Researcher: The surface this minibinder covers is a helical face and a neighbouring loop on a DNA-binding MarR family transcriptional regulator from Actinomycetes.

Target: MTGSPDTRWLDEGQQRSWRGLVLGTTLLFDRLDDELRRTFDLSMTEYEILVRLSEREGRQMRMAQLADALAHSRSRVTHTVSRMEKAGLVERCTSQEDGRGVVARMTDAGWDLLVRAAPVHVRGVREHLVDLVGSDDLAAVGRVMNTVADHLVPAHPEMEIR

Starting binder: MESPFSSLSSNKRVLASKLLFFTDPETGKDYAIGLMKVEDESDDGRIRYEADVRDENGEFVAAYESTDPEEVAEQLRQYGADLDEVAEVFSR

How do they meet?

Modeller: Three binder strands and a loop lie against a target helix running through D108, W111, V115, A118, P119 and R123. The first strand also reaches the target's S54, G58 and R59. All structures and binding effects here are computed, and none is an experimental measurement.

Researcher: F5M changes a binder loop residue with no stable target contact. Would dropping it mean missing a better binder?

Modeller: No, predicted binding is about the same. Methionine finds no lasting contact either, and the starting design remains the current lead.

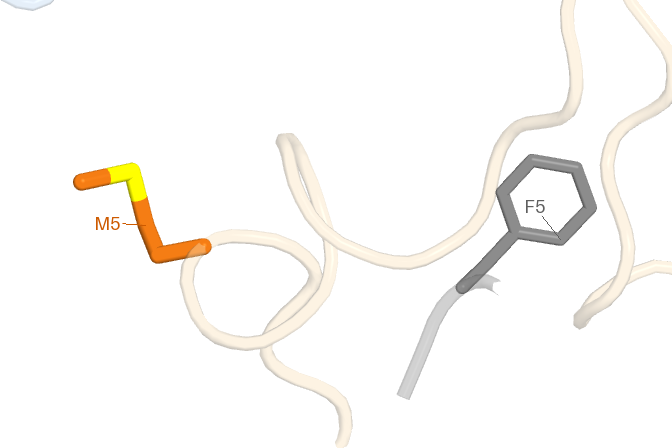
F5M, with the old binder laid onto the new pose and no target residue near enough to draw; close-ups show old side chains gray, new ones orange and target residues blue. Only one of the repeated predictions is pictured each time, with dashes for its possible hydrogen bonds; the text counts only contacts that most of the models share.

Researcher: The binder's D52, on the third strand, sits near the target's similarly charged D112. Would you expect D52E to loosen the hold?

Modeller: No, the predicted hold barely changes. The longer side chain reaches the target's V115, but the like charges stay close, and the binder's K12 loses its salt bridge to D108. Gain and loss may cancel.

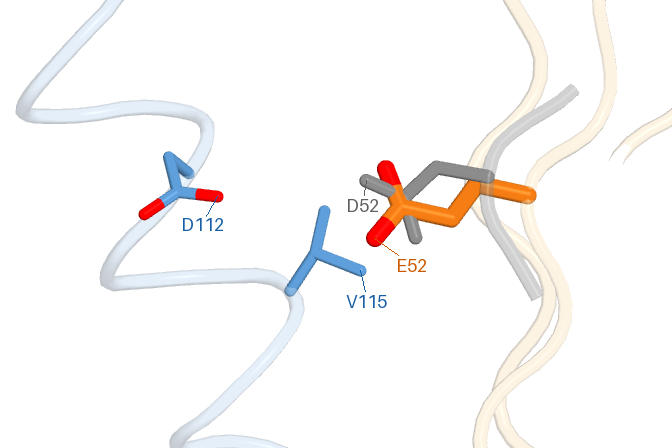
D52E beside target D112 and V115.

Researcher: Assess whether L35H/R54N damages binding. The binder's L35 grazes the target's W111, while its R54 forms a salt bridge with D112 and lies against V115 and the like-charged R116.

Modeller: It does; predicted binding suffers badly, with no reliable pose. Asparagine lacks arginine's reach and charge, and histidine may disturb the second strand. Either could be responsible.

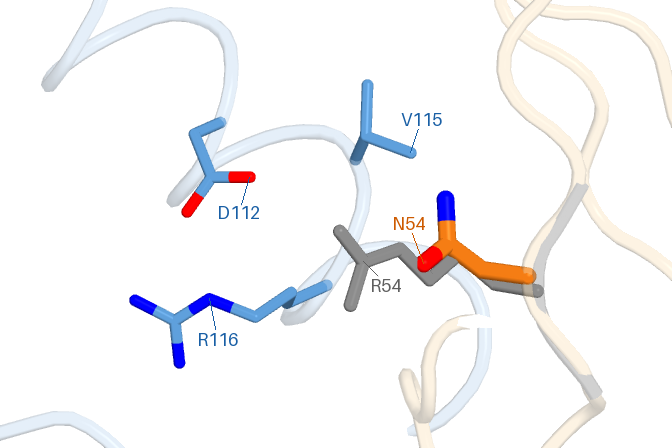
R54N laid onto the earlier pose, with target D112, V115 and R116.

Researcher: The binder's loop residue E56 only brushes the target's P119, V120 and R123. Would skipping E56Q cost us a better binder?

Modeller: No, it is predicted to bind about equally. Glutamine brushes the same residues, while the binder's L19 gains the target's L114 and its R54 leaves R116. The glutamate's charge seems to contribute little.

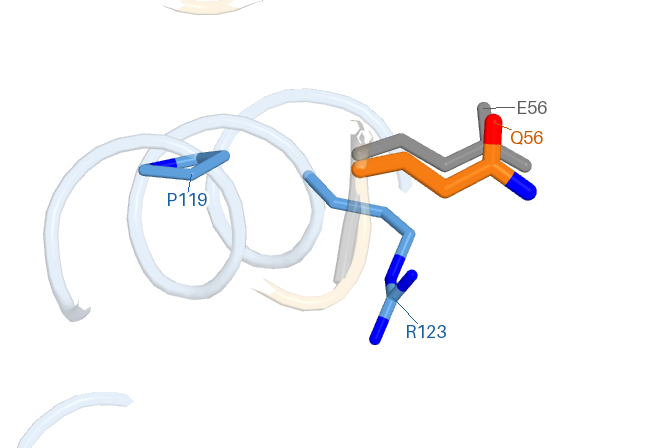
E56Q near target P119 and R123.

Researcher: G34D/E56D shortens that glutamate and replaces a second-strand glycine that lightly touches the target's W111 and V115. Does the hold loosen?

Modeller: Yes, sharply in the prediction, and no dependable pose emerges. An aspartate at 34 would press a charge against hydrophobic side chains, which is a plausible cause, though this pair cannot separate the swaps.

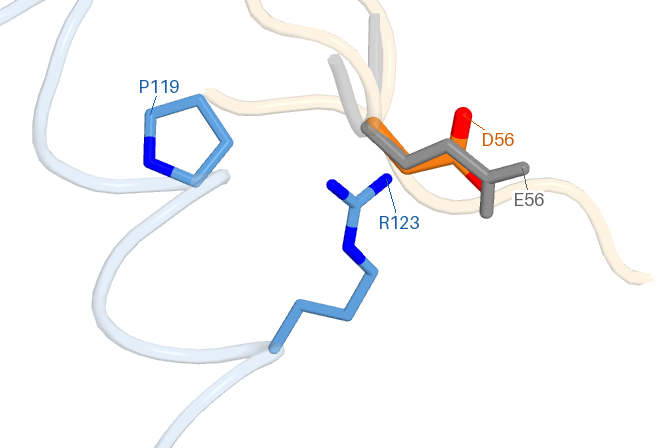
E56D laid onto the earlier pose, with target P119 and R123.

Researcher: Does S17Q/G34L damage binding? It replaces the same glycine, plus the binder's S17, which hydrogen-bonds to the target's S54 backbone and rests on W111.

Modeller: It does; modelled binding falls steeply, and the binder's placement is uncertain. Both swaps add bulk near the target's W111, so crowding at either site could keep the sheet from seating.

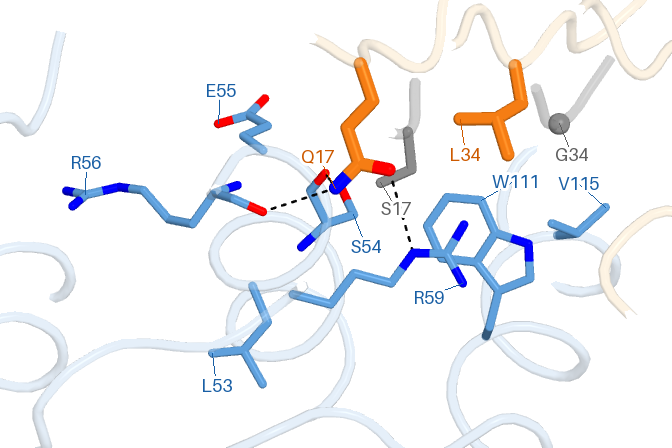
S17Q/G34L among target residues including S54, R59, W111 and V115.

Researcher: The binder's L19, on the first strand, rests on the target's A118. If we leave out L19I, do we miss a better binder?

Modeller: Yes, keep it; predicted binding is far better. Isoleucine contacts the target's W111, L114 and V115 as well as A118. Branching next to the backbone suits a strand and apparently fits this hydrophobic patch more closely. This variant becomes the current lead.

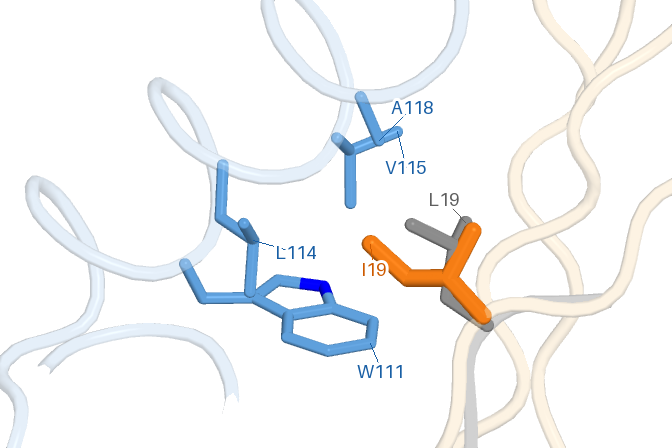
L19I with target W111, L114, V115 and A118.

Researcher: Would E56D by itself loosen the new lead's hold? The glutamate still just skims the target's P119, V120 and R123.

Modeller: No, the computed hold is essentially unchanged, so the lead stays. Aspartate settles against the target's R123, with a hydrogen bond involving backbone, but without evident benefit. That tolerance points to G34D as the likelier problem earlier.

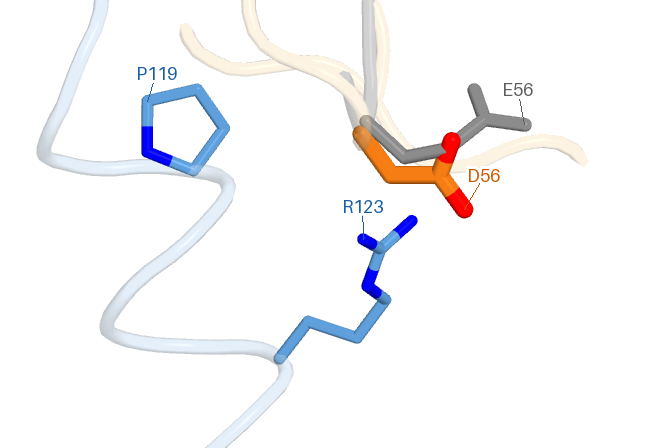
E56D beside target P119 and R123.

Researcher: Assess F21P/L35P for damage. The binder's F21 covers the target's A118 and V122, and its L35 has only glancing contact with W111.

Modeller: Predicted binding suffers heavily, with no trustworthy pose. Proline lacks the backbone NH used in strand pairing, so either swap could distort the sheet. The aromatic contact is also removed.

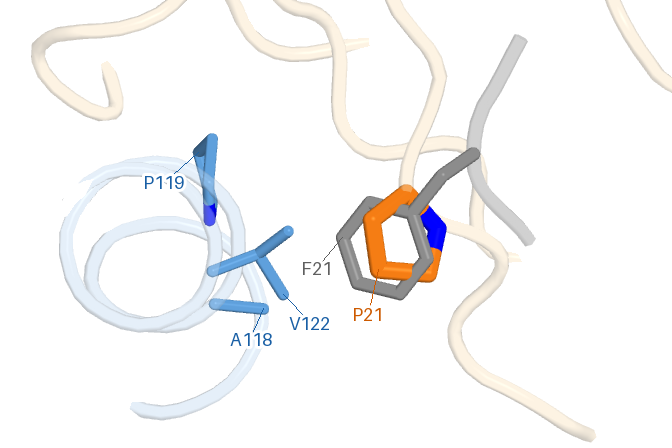
F21P with target A118, P119 and V122.

Researcher: The binder's own G58, in a loop, grazes the target's R116, P119 and V120. Would discarding G58N forfeit a better binder?

Modeller: No, drop it; predicted binding declines greatly, and no convincing pose remains. The loop probably passes too close to the helix to accommodate a side chain here.

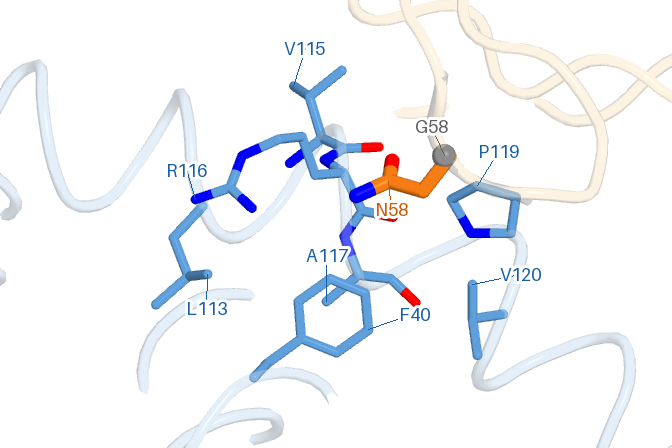
Binder G58N laid onto the earlier pose, near target R116, P119 and V120.

Researcher: Would K12L/F21L loosen the hold? The binder's K12 makes a salt bridge to the target's D108, and its F21 lies over A118 and V122.

Modeller: Yes, the predicted hold is much weaker. The binder's L12 has no stable contact, L21 keeps only the target's V122, and D52 loses a contact with V115. Losing the charge pair, the ring's breadth or both could explain it.

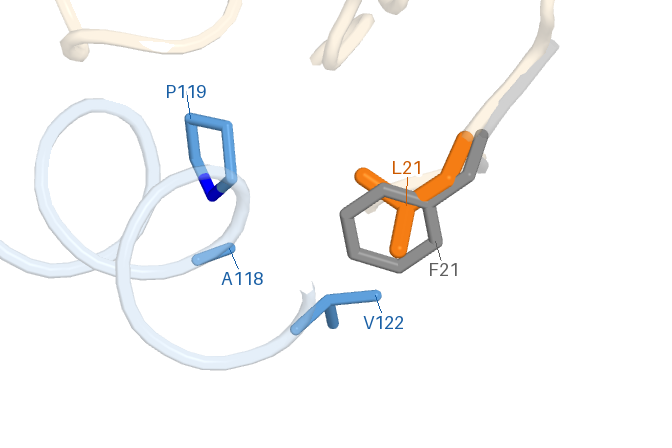
F21L with target A118, P119 and V122.

Researcher: Does E59D harm binding? The binder's E59 is a loop residue without a persistent target contact.

Modeller: It doesn't; predicted binding is stable. Aspartate keeps the charge and likewise stays clear of the target. The lead is unchanged.

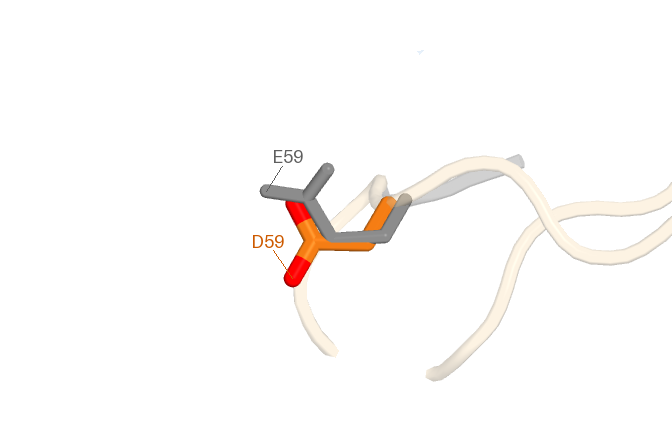
E59D, with no target residue near enough to draw.

Researcher: The binder's I19 touches the target's W111, L114, V115 and A118. Would passing over I19T mean missing a better binder?

Modeller: No, predicted binding is far worse, with no settled pose. Threonine keeps the branching but is smaller and brings a hydroxyl into a hydrophobic patch. The site seems to need nonpolar bulk as well as shape.

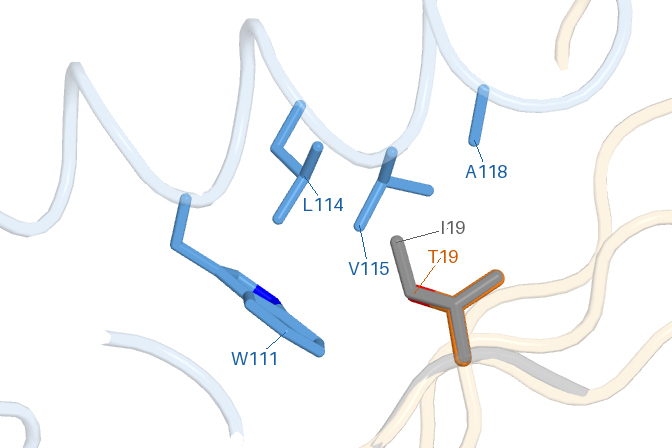
I19T laid onto the earlier pose, with target W111, L114, V115 and A118.

Researcher: Would G34A/E56D loosen the hold? The binder's G34 lightly touches the target's W111 and V115, and its E56 skims P119, V120 and R123.

Modeller: No, it tightens in the prediction, and both swaps enter the current lead. Alanine nestles against the target's W111 and V115, and aspartate lies against R123. The binder's S17 gains a hydrogen bond to the target's R59, while its D52 leaves V115. Since E56D alone made little difference, alanine probably supplies the gain, its methyl filling a gap too tight for leucine and too nonpolar for aspartate.

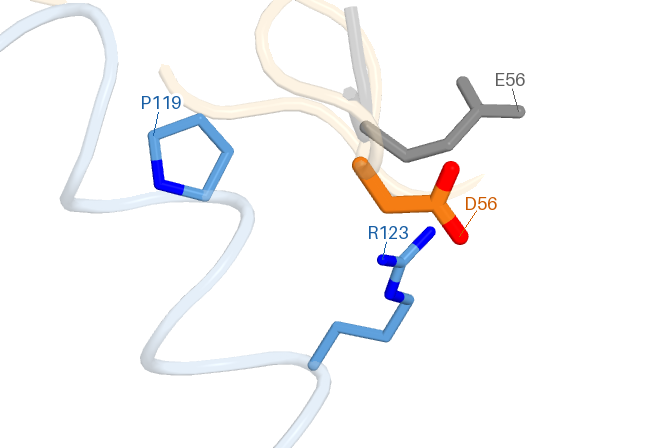
E56D near target P119 and R123.

Researcher: Assess whether F21R damages binding, given that the binder's phenylalanine sits on the target's A118 and V122.

Modeller: It does, severely by prediction, and no reliable pose is found. Arginine would put a charge on a nonpolar patch. This single swap suggests that F21 matters in its own right.

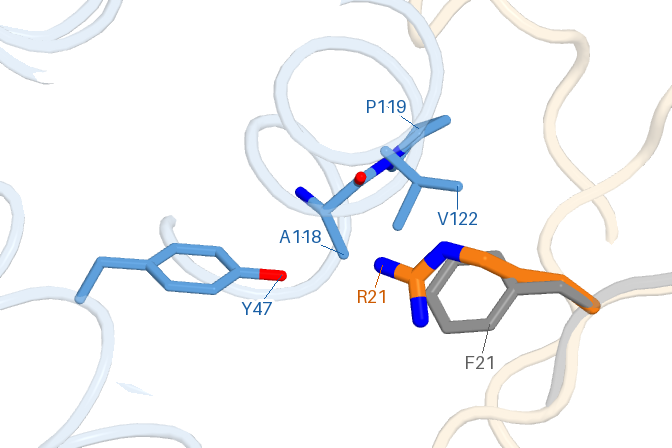
F21R laid onto the earlier pose, with target Y47, A118, P119 and V122.

Researcher: In the current lead, the binder's R54 lies along the target's V115 and R116, and its terminal R92 brushes E55. Would dropping R54T/R92D lose us a better binder?

Modeller: No, expected binding declines steeply, and the pose is unresolved. Threonine may be too short to cover the target's V115, while aspartate could repel its E55. Both variants replacing the binder's R54 fare poorly, but each carries another swap.

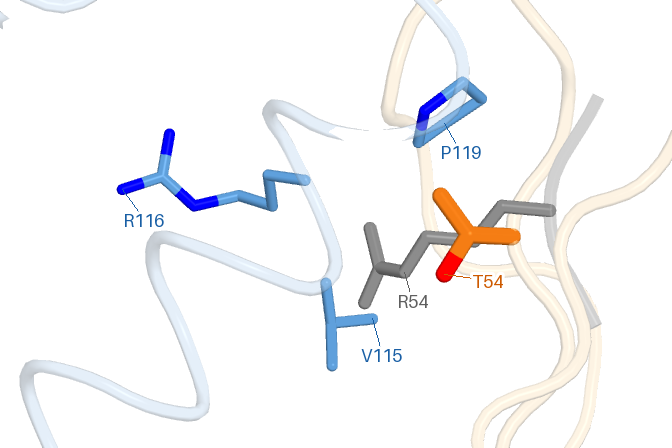
R54T with target V115, R116 and P119.

Researcher: The binder's S17 now hydrogen-bonds to the target's R59 and S54 backbone, and touches W111. Would S17M loosen the hold?

Modeller: Yes, the modelled hold weakens. Methionine touches all three but makes neither hydrogen bond. The binder's V14 also loses contact with the target's R59, and its K18 with E55. A small hydroxyl seems to suit this spot better than bulk.

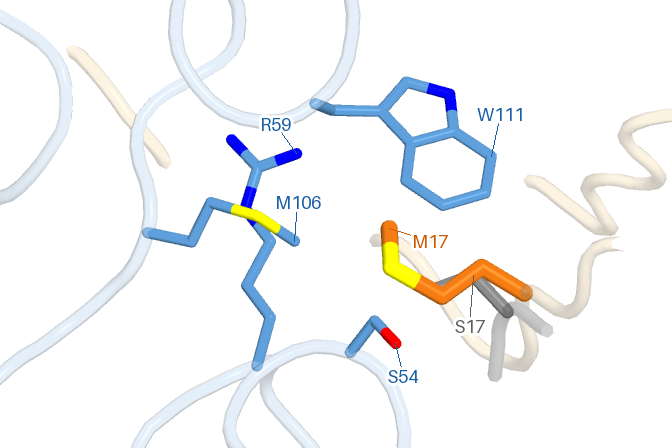
S17M with target S54, R59, M106 and W111.

Researcher: The binder's M36, on the second strand, leans on the target's W111. Does M36S damage binding?

Modeller: It doesn't; predicted binding improves, making this the current lead. Serine hydrogen-bonds to the target's R59. The binder's R13 gains a salt bridge to the target's E57, and its V14 regains a backbone hydrogen bond with the target's G58, though its R54 leaves R116. A smaller, polar side chain may let the target's loop fit more snugly.

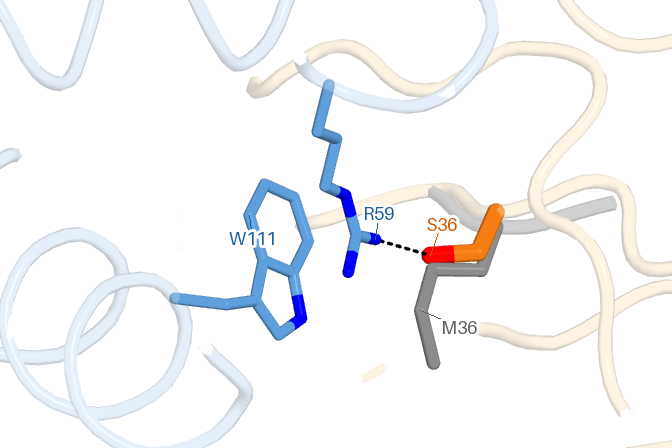
M36S with target R59 and W111.

Researcher: Which design is best overall?

Modeller: The one carrying L19I/G34A/M36S/E56D. Its predicted binding is far better than the starting design's, and its interface is modelled with confidence.

Final binder: MESPFSSLSSNKRVLASKILFFTDPETGKDYAIALSKVEDESDDGRIRYEADVRDDNGEFVAAYESTDPEEVAEQLRQYGADLDEVAEVFSR

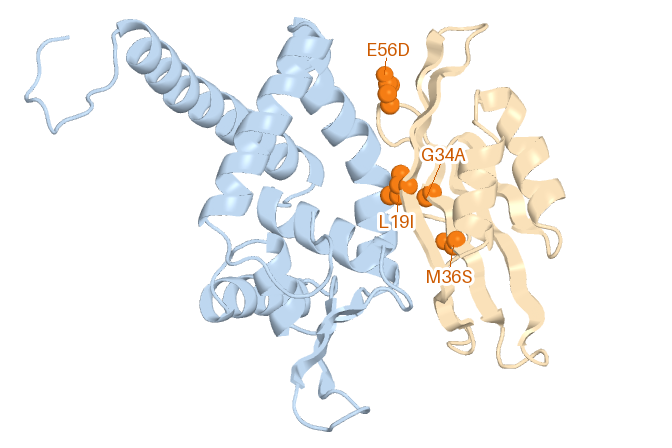
The whole final complex, with the target pale blue, the binder pale orange and side chains that differ from the start as orange spheres.

Researcher: What does this target want from a binder?

Modeller: The predictions favor a closely fitted hydrophobic centre. On the binder, that means isoleucine at 19 against the target's W111, L114, V115 and A118, phenylalanine at 21 over A118 and V122, and probably alanine at 34 against W111 and V115.

Beside that centre, they favor serines at binder positions 17 and 36, both hydrogen-bonding to the target's R59, with 17 also reaching the S54 backbone. The binder's G58 is best kept, and more tentatively its R54. Binder position 56, near the target's R123, tolerates glutamate, glutamine or aspartate.

They argue against polar or charged side chains at binder positions 19 and 21 and against bulk at 17. On evidence from paired swaps only, they also discourage large or charged residues at 34 and prolines in the strands.